# Antibody Fv substitutions against a DUF3850 domain-containing protein

Target, DUF3850 domain-containing protein: MSNTVHKKILPEYFDLVKKGIKKFELRKDEDDIQVNDFLVLDEWNGKEYTGRYVAEQVVYVLRNASQYGLMEGYCIIGFY

Starting Fv, numbered sequentially along each chain: VH: QVQLQQWGAGLLKPSETLSLTCGVYGESFSRDRWSWVRQPPGKRLEWIGEINNLRFTNYHPSLKSRVTISLDMSKNQFSLNLTSVTAADTAVYFCARFDQDGELEDYPWGQGTLVTVSS VL: DIQMTQSPSFVSASVGDRVTITCRASQGIDKYLAWYQQKPGKAPKLVIYAASTLQSGVPSRFSGSGSGTEFTLTISSLQPEDFATYYCQHAGYYTSFGQGTKLEIK

Every structure and binding outcome here comes from computation rather than experiment.

## 1. Heavy-chain p.Leu54Ile + p.Arg55Phe + light-chain p.Gly92Leu

Heavy-chain Leu54 grazes target Phe38, Ala55, Glu56 and Gln57, heavy-chain Arg55 grazes Phe38, and light-chain Gly92 brushes target Gly51 and Tyr53. The mutant's predicted affinity is far lower than that of the start, which remains the running best.

Ile54 packs against target Phe38 and Glu56, and Leu92 against Gly51, but contacts elsewhere with Tyr53, Thr4 and Asn45 disappear. The new packing may displace neighbouring loops.

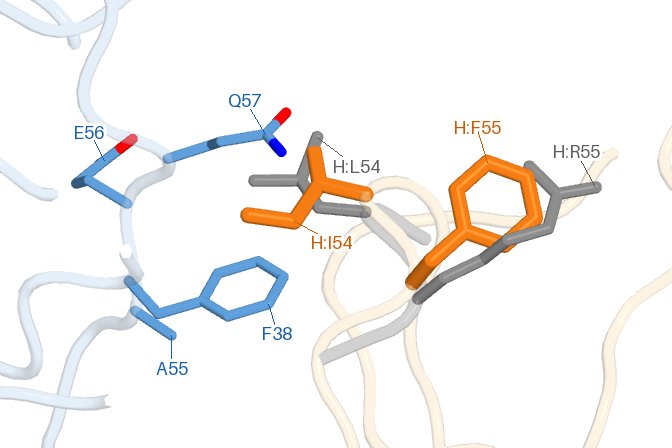
Heavy-chain p.Leu54Ile + p.Arg55Phe, old side chains gray and new orange, with target Phe38, Ala55, Glu56 and Gln57 in blue. Dashes in these pictures mark polar contacts in a single prediction; the text goes by what most predictions agree on, which may be fewer bonds.

## 2. Heavy-chain p.Glu50Gln

Heavy-chain Glu50 hydrogen-bonds to target Tyr53. The computed call is worse, so glutamate stays.

Gln50 keeps that bond, and Tyr53 gains others, but light-chain Asp30 loses its bonds to target Asn45 and Glu48. Neutral glutamine may be a poorer acceptor for the tyrosine hydroxyl.

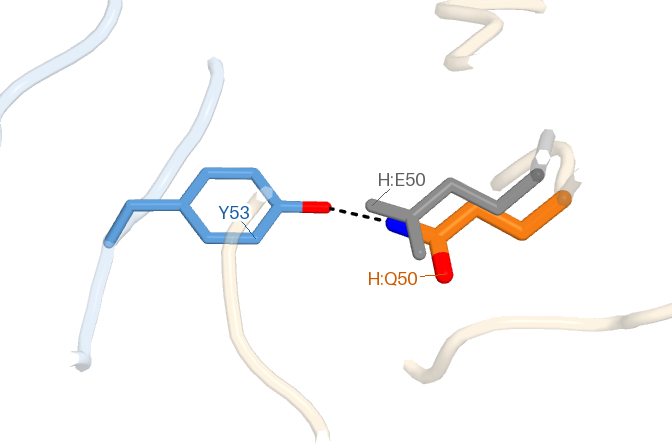
Heavy-chain p.Glu50Gln with target Tyr53.

## 3. Heavy-chain p.Glu50Trp + p.Gln100Arg + light-chain p.His90Ser

Heavy-chain Glu50 bonds to target Tyr53, heavy-chain Gln100 grazes target Arg52, and light-chain His90 brushes target Thr50 and Gly51. The set appears highly detrimental to modelled binding and is dropped.

No reliable pose emerges. Tryptophan may crowd Tyr53, or arginine may repel Arg52.

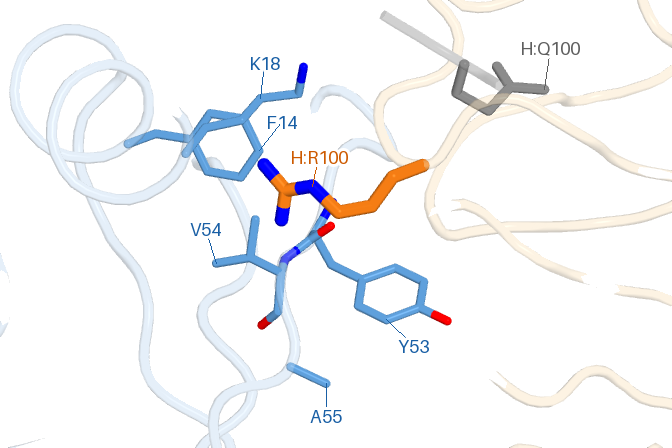
Heavy-chain p.Gln100Arg, overlaid on the earlier pose, with target Phe14, Lys18 and Tyr53.

## 4. Heavy-chain p.Asp101Asn + light-chain p.Gly28Asn + p.Tyr93Trp

Heavy-chain Asp101 forms a salt bridge with target Lys18. Light-chain Gly28 skims target Glu48 and Tyr49, and light-chain Tyr93 rests against target His6, Val40 and Tyr53. Versus the running best, this mutant is predicted to bind far more weakly and is discarded.

Trp93 keeps its packing partners and adds a backbone bond to target Gly51, while Asn28 bonds to target Glu48. Losing the salt bridge and both light-chain Asp30 hydrogen bonds plausibly outweighs these gains.

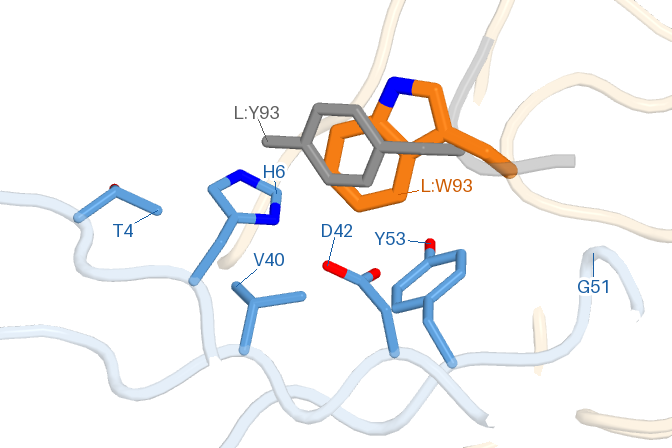
Light-chain p.Tyr93Trp with target His6, Val40, Gly51 and Tyr53.

## 5. Heavy-chain p.Asn52Tyr + light-chain p.Asp30Glu + p.Tyr32Arg

Heavy-chain Asn52 grazes target Ala55. Light-chain Asp30 bonds to target Asn45 and Glu48, and light-chain Tyr32 lies against target Thr50 and Arg52. Predicted affinity is far below the running best, which stands.

Tyr52 packs along target Tyr53 to Ala55, but Glu30 has no lasting contact and Arg32 sits beside target Arg52. Charge repulsion and lost bonds may mask any packing benefit.

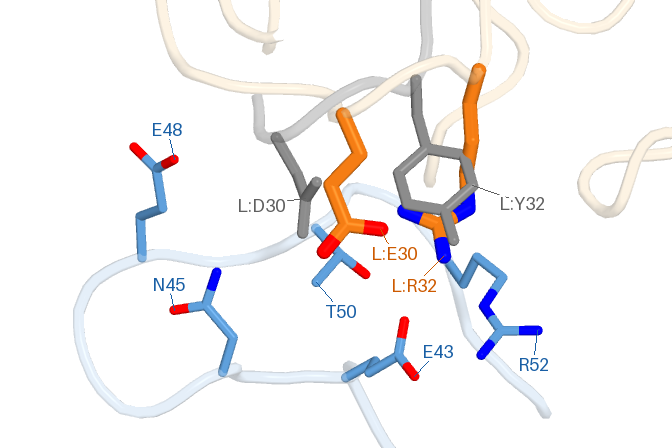
Light-chain p.Asp30Glu + p.Tyr32Arg with target Asn45, Glu48, Thr50 and Arg52.

## 6. Light-chain p.Tyr93Val

Light-chain Tyr93 spans target His6, Val40 and Tyr53. The computed call is far worse, and tyrosine stays.

The mutant cannot be placed with confidence. Short, branched valine probably cannot fill the ring's space.

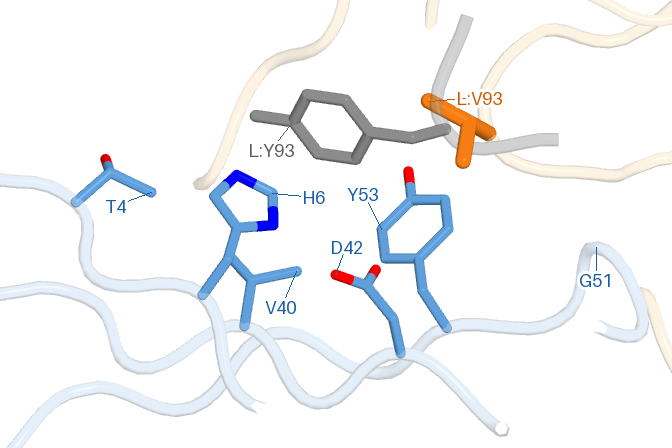
Light-chain p.Tyr93Val with target His6, Val40 and Tyr53.

## 7. Light-chain p.Tyr93Leu

Light-chain Tyr93 again starts against target His6, Val40 and Tyr53. Leucine appears detrimental to predicted binding and is not kept.

Leu93 retains only the Tyr53 contact. Its penalty is milder than valine's, suggesting that reach matters here.

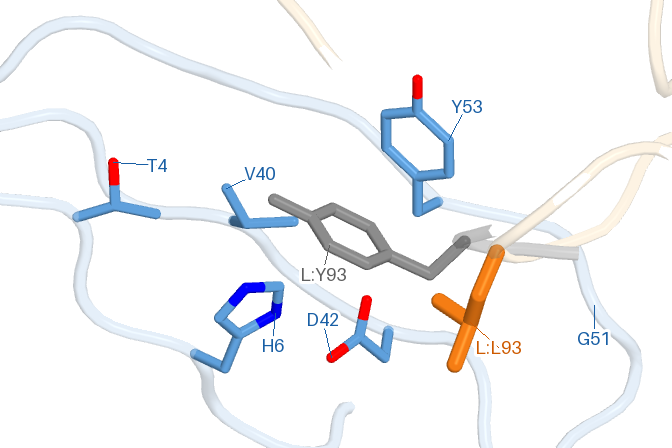
Light-chain p.Tyr93Leu with target His6, Val40 and Tyr53.

## 8. Heavy-chain p.Asp99Glu + p.Gly102Pro + p.Glu105Asp

None of these CDR-H3 residues contacts the target steadily. Versus the running best, the mutant is the stronger predicted binder, and all three substitutions carry forward.

Glu99 forms a salt bridge with target Lys18, Pro102 grazes target Arg52, and Asp105 stays unengaged. Heavy-chain Asp101 stops packing against Arg52. Glutamate's extra reach or proline's stiffness may help, though neither is tested alone.

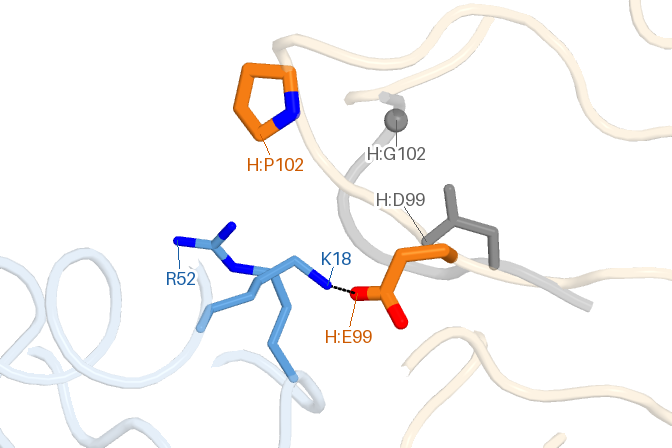
Heavy-chain p.Asp99Glu + p.Gly102Pro with target Lys18 and Arg52.

## 9. Heavy-chain p.Arg55Lys + p.Glu99Arg + light-chain p.Tyr32Phe

Heavy-chain Arg55 brushes target Phe38, heavy-chain Glu99 pairs with target Lys18, and light-chain Tyr32 now hydrogen-bonds to target Arg52. Predicted affinity is lower, leaving the running best unchanged.

Lys55 still brushes Phe38, Arg99 loses the salt bridge, and Phe32 packs without the hydrogen bond. The missing polar contacts may explain the decline, as may reduced packing by heavy-chain Phe56.

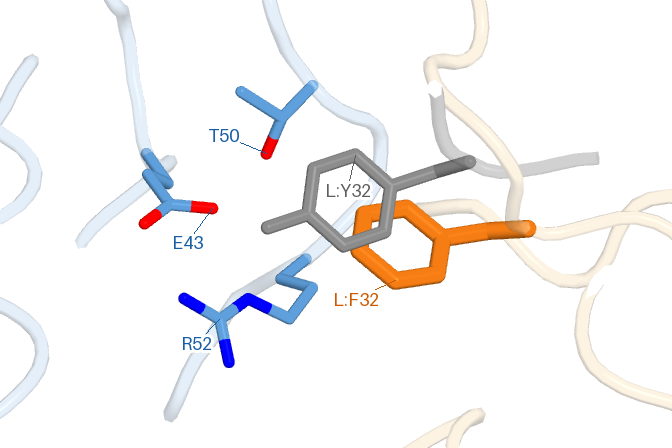
Light-chain p.Tyr32Phe with target Glu43, Thr50 and Arg52.

## 10. Light-chain p.Thr95Trp

Light-chain Thr95 has no persistent target contact. The computed call is better, and the substitution joins the running best.

Trp95 has none either, so contacts do not explain the gain. It might support CDR-L3 or the pairing of the chains.

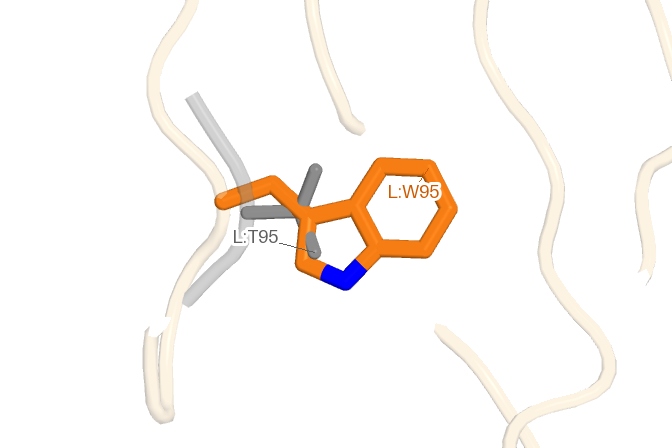
Light-chain p.Thr95Trp, with no target residue near enough to draw.

## 11. Heavy-chain p.Asp32Tyr + light-chain p.Asp30Ser + p.His90Asn

Heavy-chain Asp32 lacks a steady target partner. Light-chain Asp30 engages target Asn45, Glu48 and Thr50, and light-chain His90 skims target Thr50 and Gly51. The set appears highly detrimental to modelled binding and is dropped.

Ser30 keeps the Glu48 and Thr50 contacts but loses Asn45, while Tyr32 and Asn90 hold no contact. That lost bond may contribute, though so small a change hardly explains the whole drop.

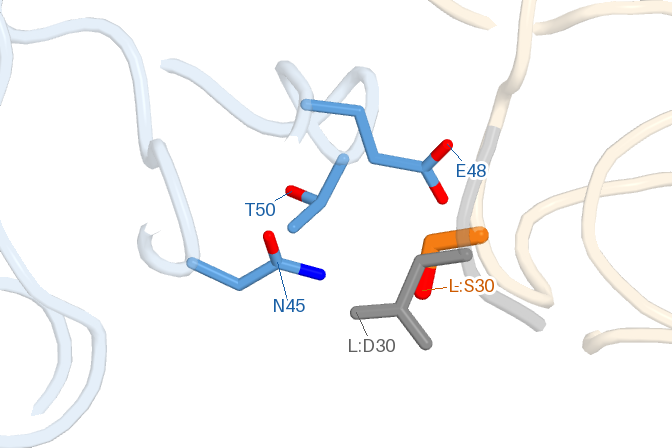
Light-chain p.Asp30Ser with target Asn45, Glu48 and Thr50.

## 12. Heavy-chain p.Arg33Tyr + p.Phe56Leu + light-chain p.Ala91Thr

Heavy-chain Arg33 bonds to the target Gly51 backbone and leans on Tyr53. Heavy-chain Phe56 covers target Thr4, Phe38, Val40, Tyr53 and Ala55, and light-chain Ala91 grazes target Gly51 and Arg52. The mutant is expected to bind far more weakly than the running best and is discarded.

Its pose is uncertain. Leucine may cover the hydrophobic patch poorly, but the other substitutions could also be responsible.

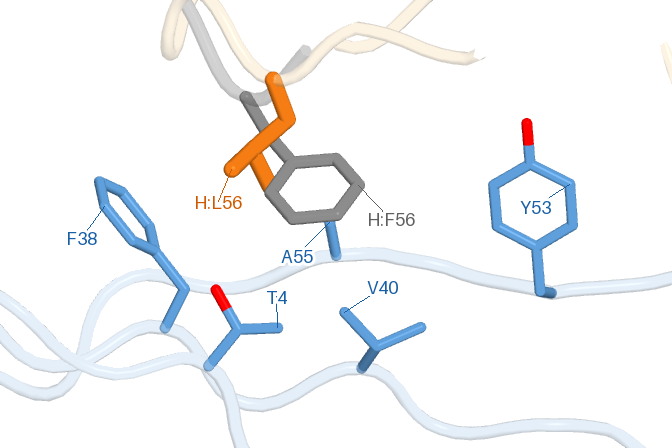
Heavy-chain p.Phe56Leu with target Thr4, Phe38, Val40, Tyr53 and Ala55.

## 13. Heavy-chain p.Leu54Phe + p.Arg55Trp + light-chain p.Tyr93Asp

Heavy-chain Leu54 packs against target Glu56, heavy-chain Arg55 brushes target Phe38, and light-chain Tyr93 rests on target His6 and Tyr53. Predicted affinity is far below the running best, so nothing carries forward.

Phe54 shifts to target Tyr80, Trp55 only brushes Phe38, and Asp93 sits near target Asp42. Exchanging aromatic packing for acid–acid repulsion is a likely cost.

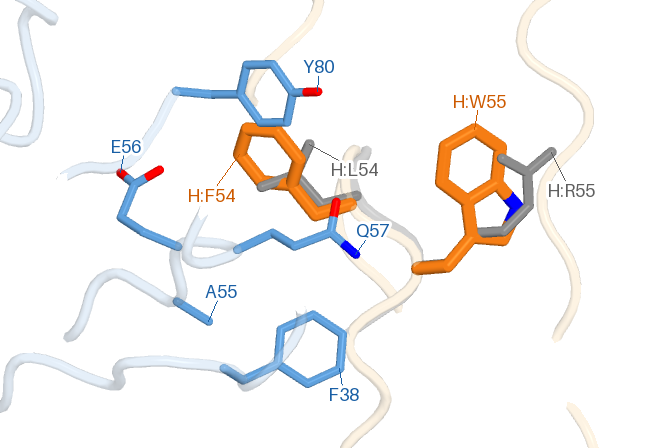
Heavy-chain p.Leu54Phe + p.Arg55Trp with target Phe38, Glu56 and Tyr80.

## 14. Heavy-chain p.Asp32Arg + p.Leu54Thr + light-chain p.Asp30Tyr

Heavy-chain Asp32 is unengaged, heavy-chain Leu54 meets target Glu56, and light-chain Asp30 holds target Asn45, Glu48 and Thr50. The computed call is far worse, and the running best stands.

Arg32 finds no steady partner, Thr54 makes only glancing contacts, and Tyr30 keeps just the backbone bond with Glu48. Thinner contact from both chains probably contributes.

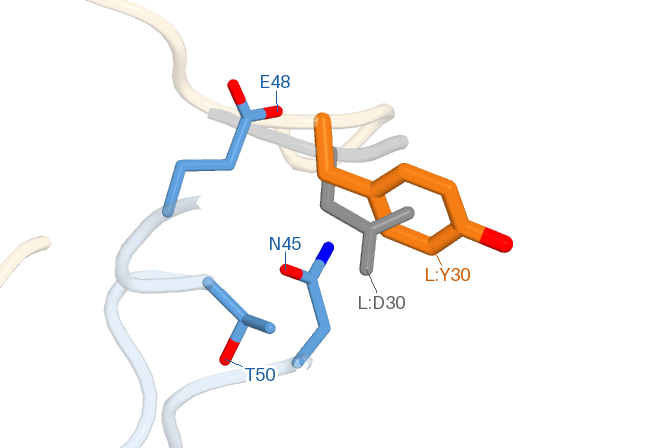
Light-chain p.Asp30Tyr with target Asn45, Glu48 and Thr50.

## 15. Heavy-chain p.Asn52Leu + p.Thr57Val + light-chain p.Ala91Pro

Heavy-chain Asn52 bonds to the target Ala55 backbone, heavy-chain Thr57 has no lasting contact, and light-chain Ala91 skims target Gly51 and Arg52. The set appears beneficial to predicted binding and carries forward.

Leu52 packs along target Tyr53, Val54 and Ala55, while Val57 stays unengaged and Pro91 grazes Gly51. Heavy-chain Asn53 gains bonds to target Ala55 and Glu56, and heavy-chain Arg55 to target Gln57. A closer CDR-H2 fit may outweigh the salt bridges lost by heavy-chain Arg31 and Glu99, though no single substitution can be credited.

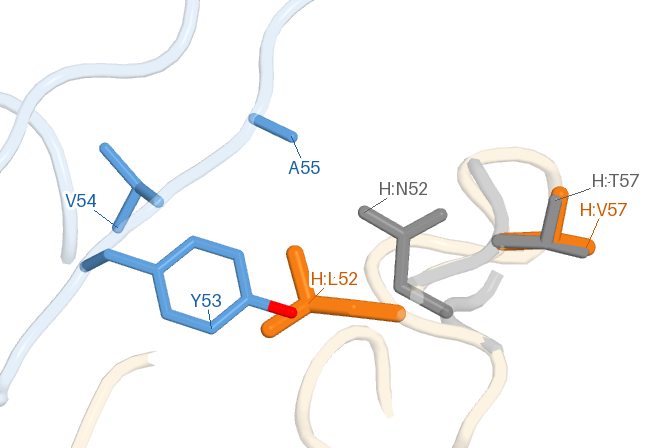
Heavy-chain p.Asn52Leu + p.Thr57Val with target Tyr53, Val54 and Ala55.

## 16. Heavy-chain p.Arg33Lys + p.Glu99Asp + light-chain p.Tyr32Met

Heavy-chain Arg33 leans on target Tyr53, and heavy-chain Glu99 grazes target Lys18. Light-chain Tyr32 covers target Thr50 and Arg52, hydrogen-bonding to the latter. Versus the running best, the mutant is a far weaker predicted binder and is dropped.

Lys33 and Met32 preserve the packing, and Asp99 bridges to Lys18 as heavy-chain Asp32 loses its own bridge there. Target Arg52 loses hydrogen bonds to both light-chain position 32 and heavy-chain Gln100, a plausible part of the cost.

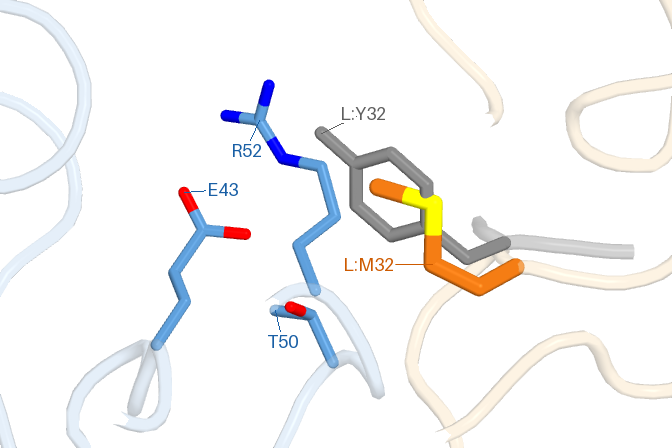
Light-chain p.Tyr32Met with target Glu43, Thr50 and Arg52.

## What the predictions favor

Mutant 15 is the overall best, with a confidently modelled interface and far better predicted binding than the start. It carries heavy-chain p.Asn52Leu + p.Thr57Val + p.Asp99Glu + p.Gly102Pro + p.Glu105Asp and light-chain p.Ala91Pro + p.Thr95Trp.

Final Fv: VH: QVQLQQWGAGLLKPSETLSLTCGVYGESFSRDRWSWVRQPPGKRLEWIGEILNLRFVNYHPSLKSRVTISLDMSKNQFSLNLTSVTAADTAVYFCARFEQDPELDDYPWGQGTLVTVSS VL: DIQMTQSPSFVSASVGDRVTITCRASQGIDKYLAWYQQKPGKAPKLVIYAASTLQSGVPSRFSGSGSGTEFTLTISSLQPEDFATYYCQHPGYYWSFGQGTKLEIK

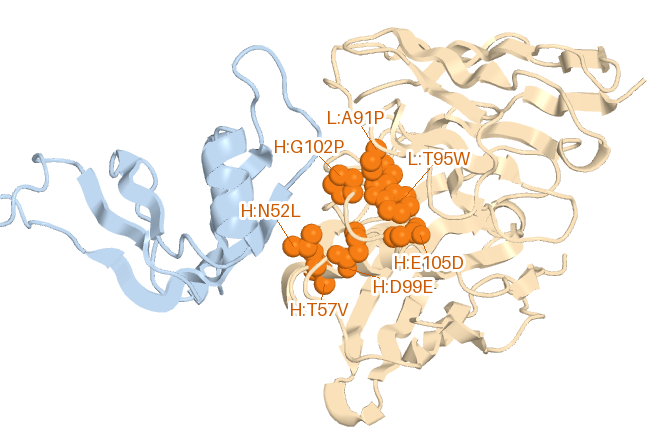
The final complex, target pale blue and binder pale orange, with side chains that differ from the start as orange spheres.

The predictions favor surrounding target Tyr53 with heavy-chain Arg33, an acid at heavy-chain 50, and aromatic rings at heavy-chain 56 and light-chain 93. Along the same target strand, the best design places a hydrophobic leucine at heavy-chain 52 and hydrogen-bonding residues at heavy-chain 53, 55, 58 and 100.

At the adjoining target loop, the predictions favor a short aspartate at light-chain 30 for Asn45 and Glu48, and tyrosine's ring and hydroxyl at light-chain 32 for Arg52. Target Lys18 pairs with an acid in the best design, heavy-chain Asp32, although its partner varies between designs. Light-chain Trp95 helps without steady target contact.

The predictions argue against neutralizing heavy-chain Glu50 or making light-chain 93 aliphatic. With less certainty, because these changes come in combinations, they also disfavor replacing light-chain Asp30, shrinking heavy-chain Phe56, and placing like charges near target Lys18, Asp42 or Arg52.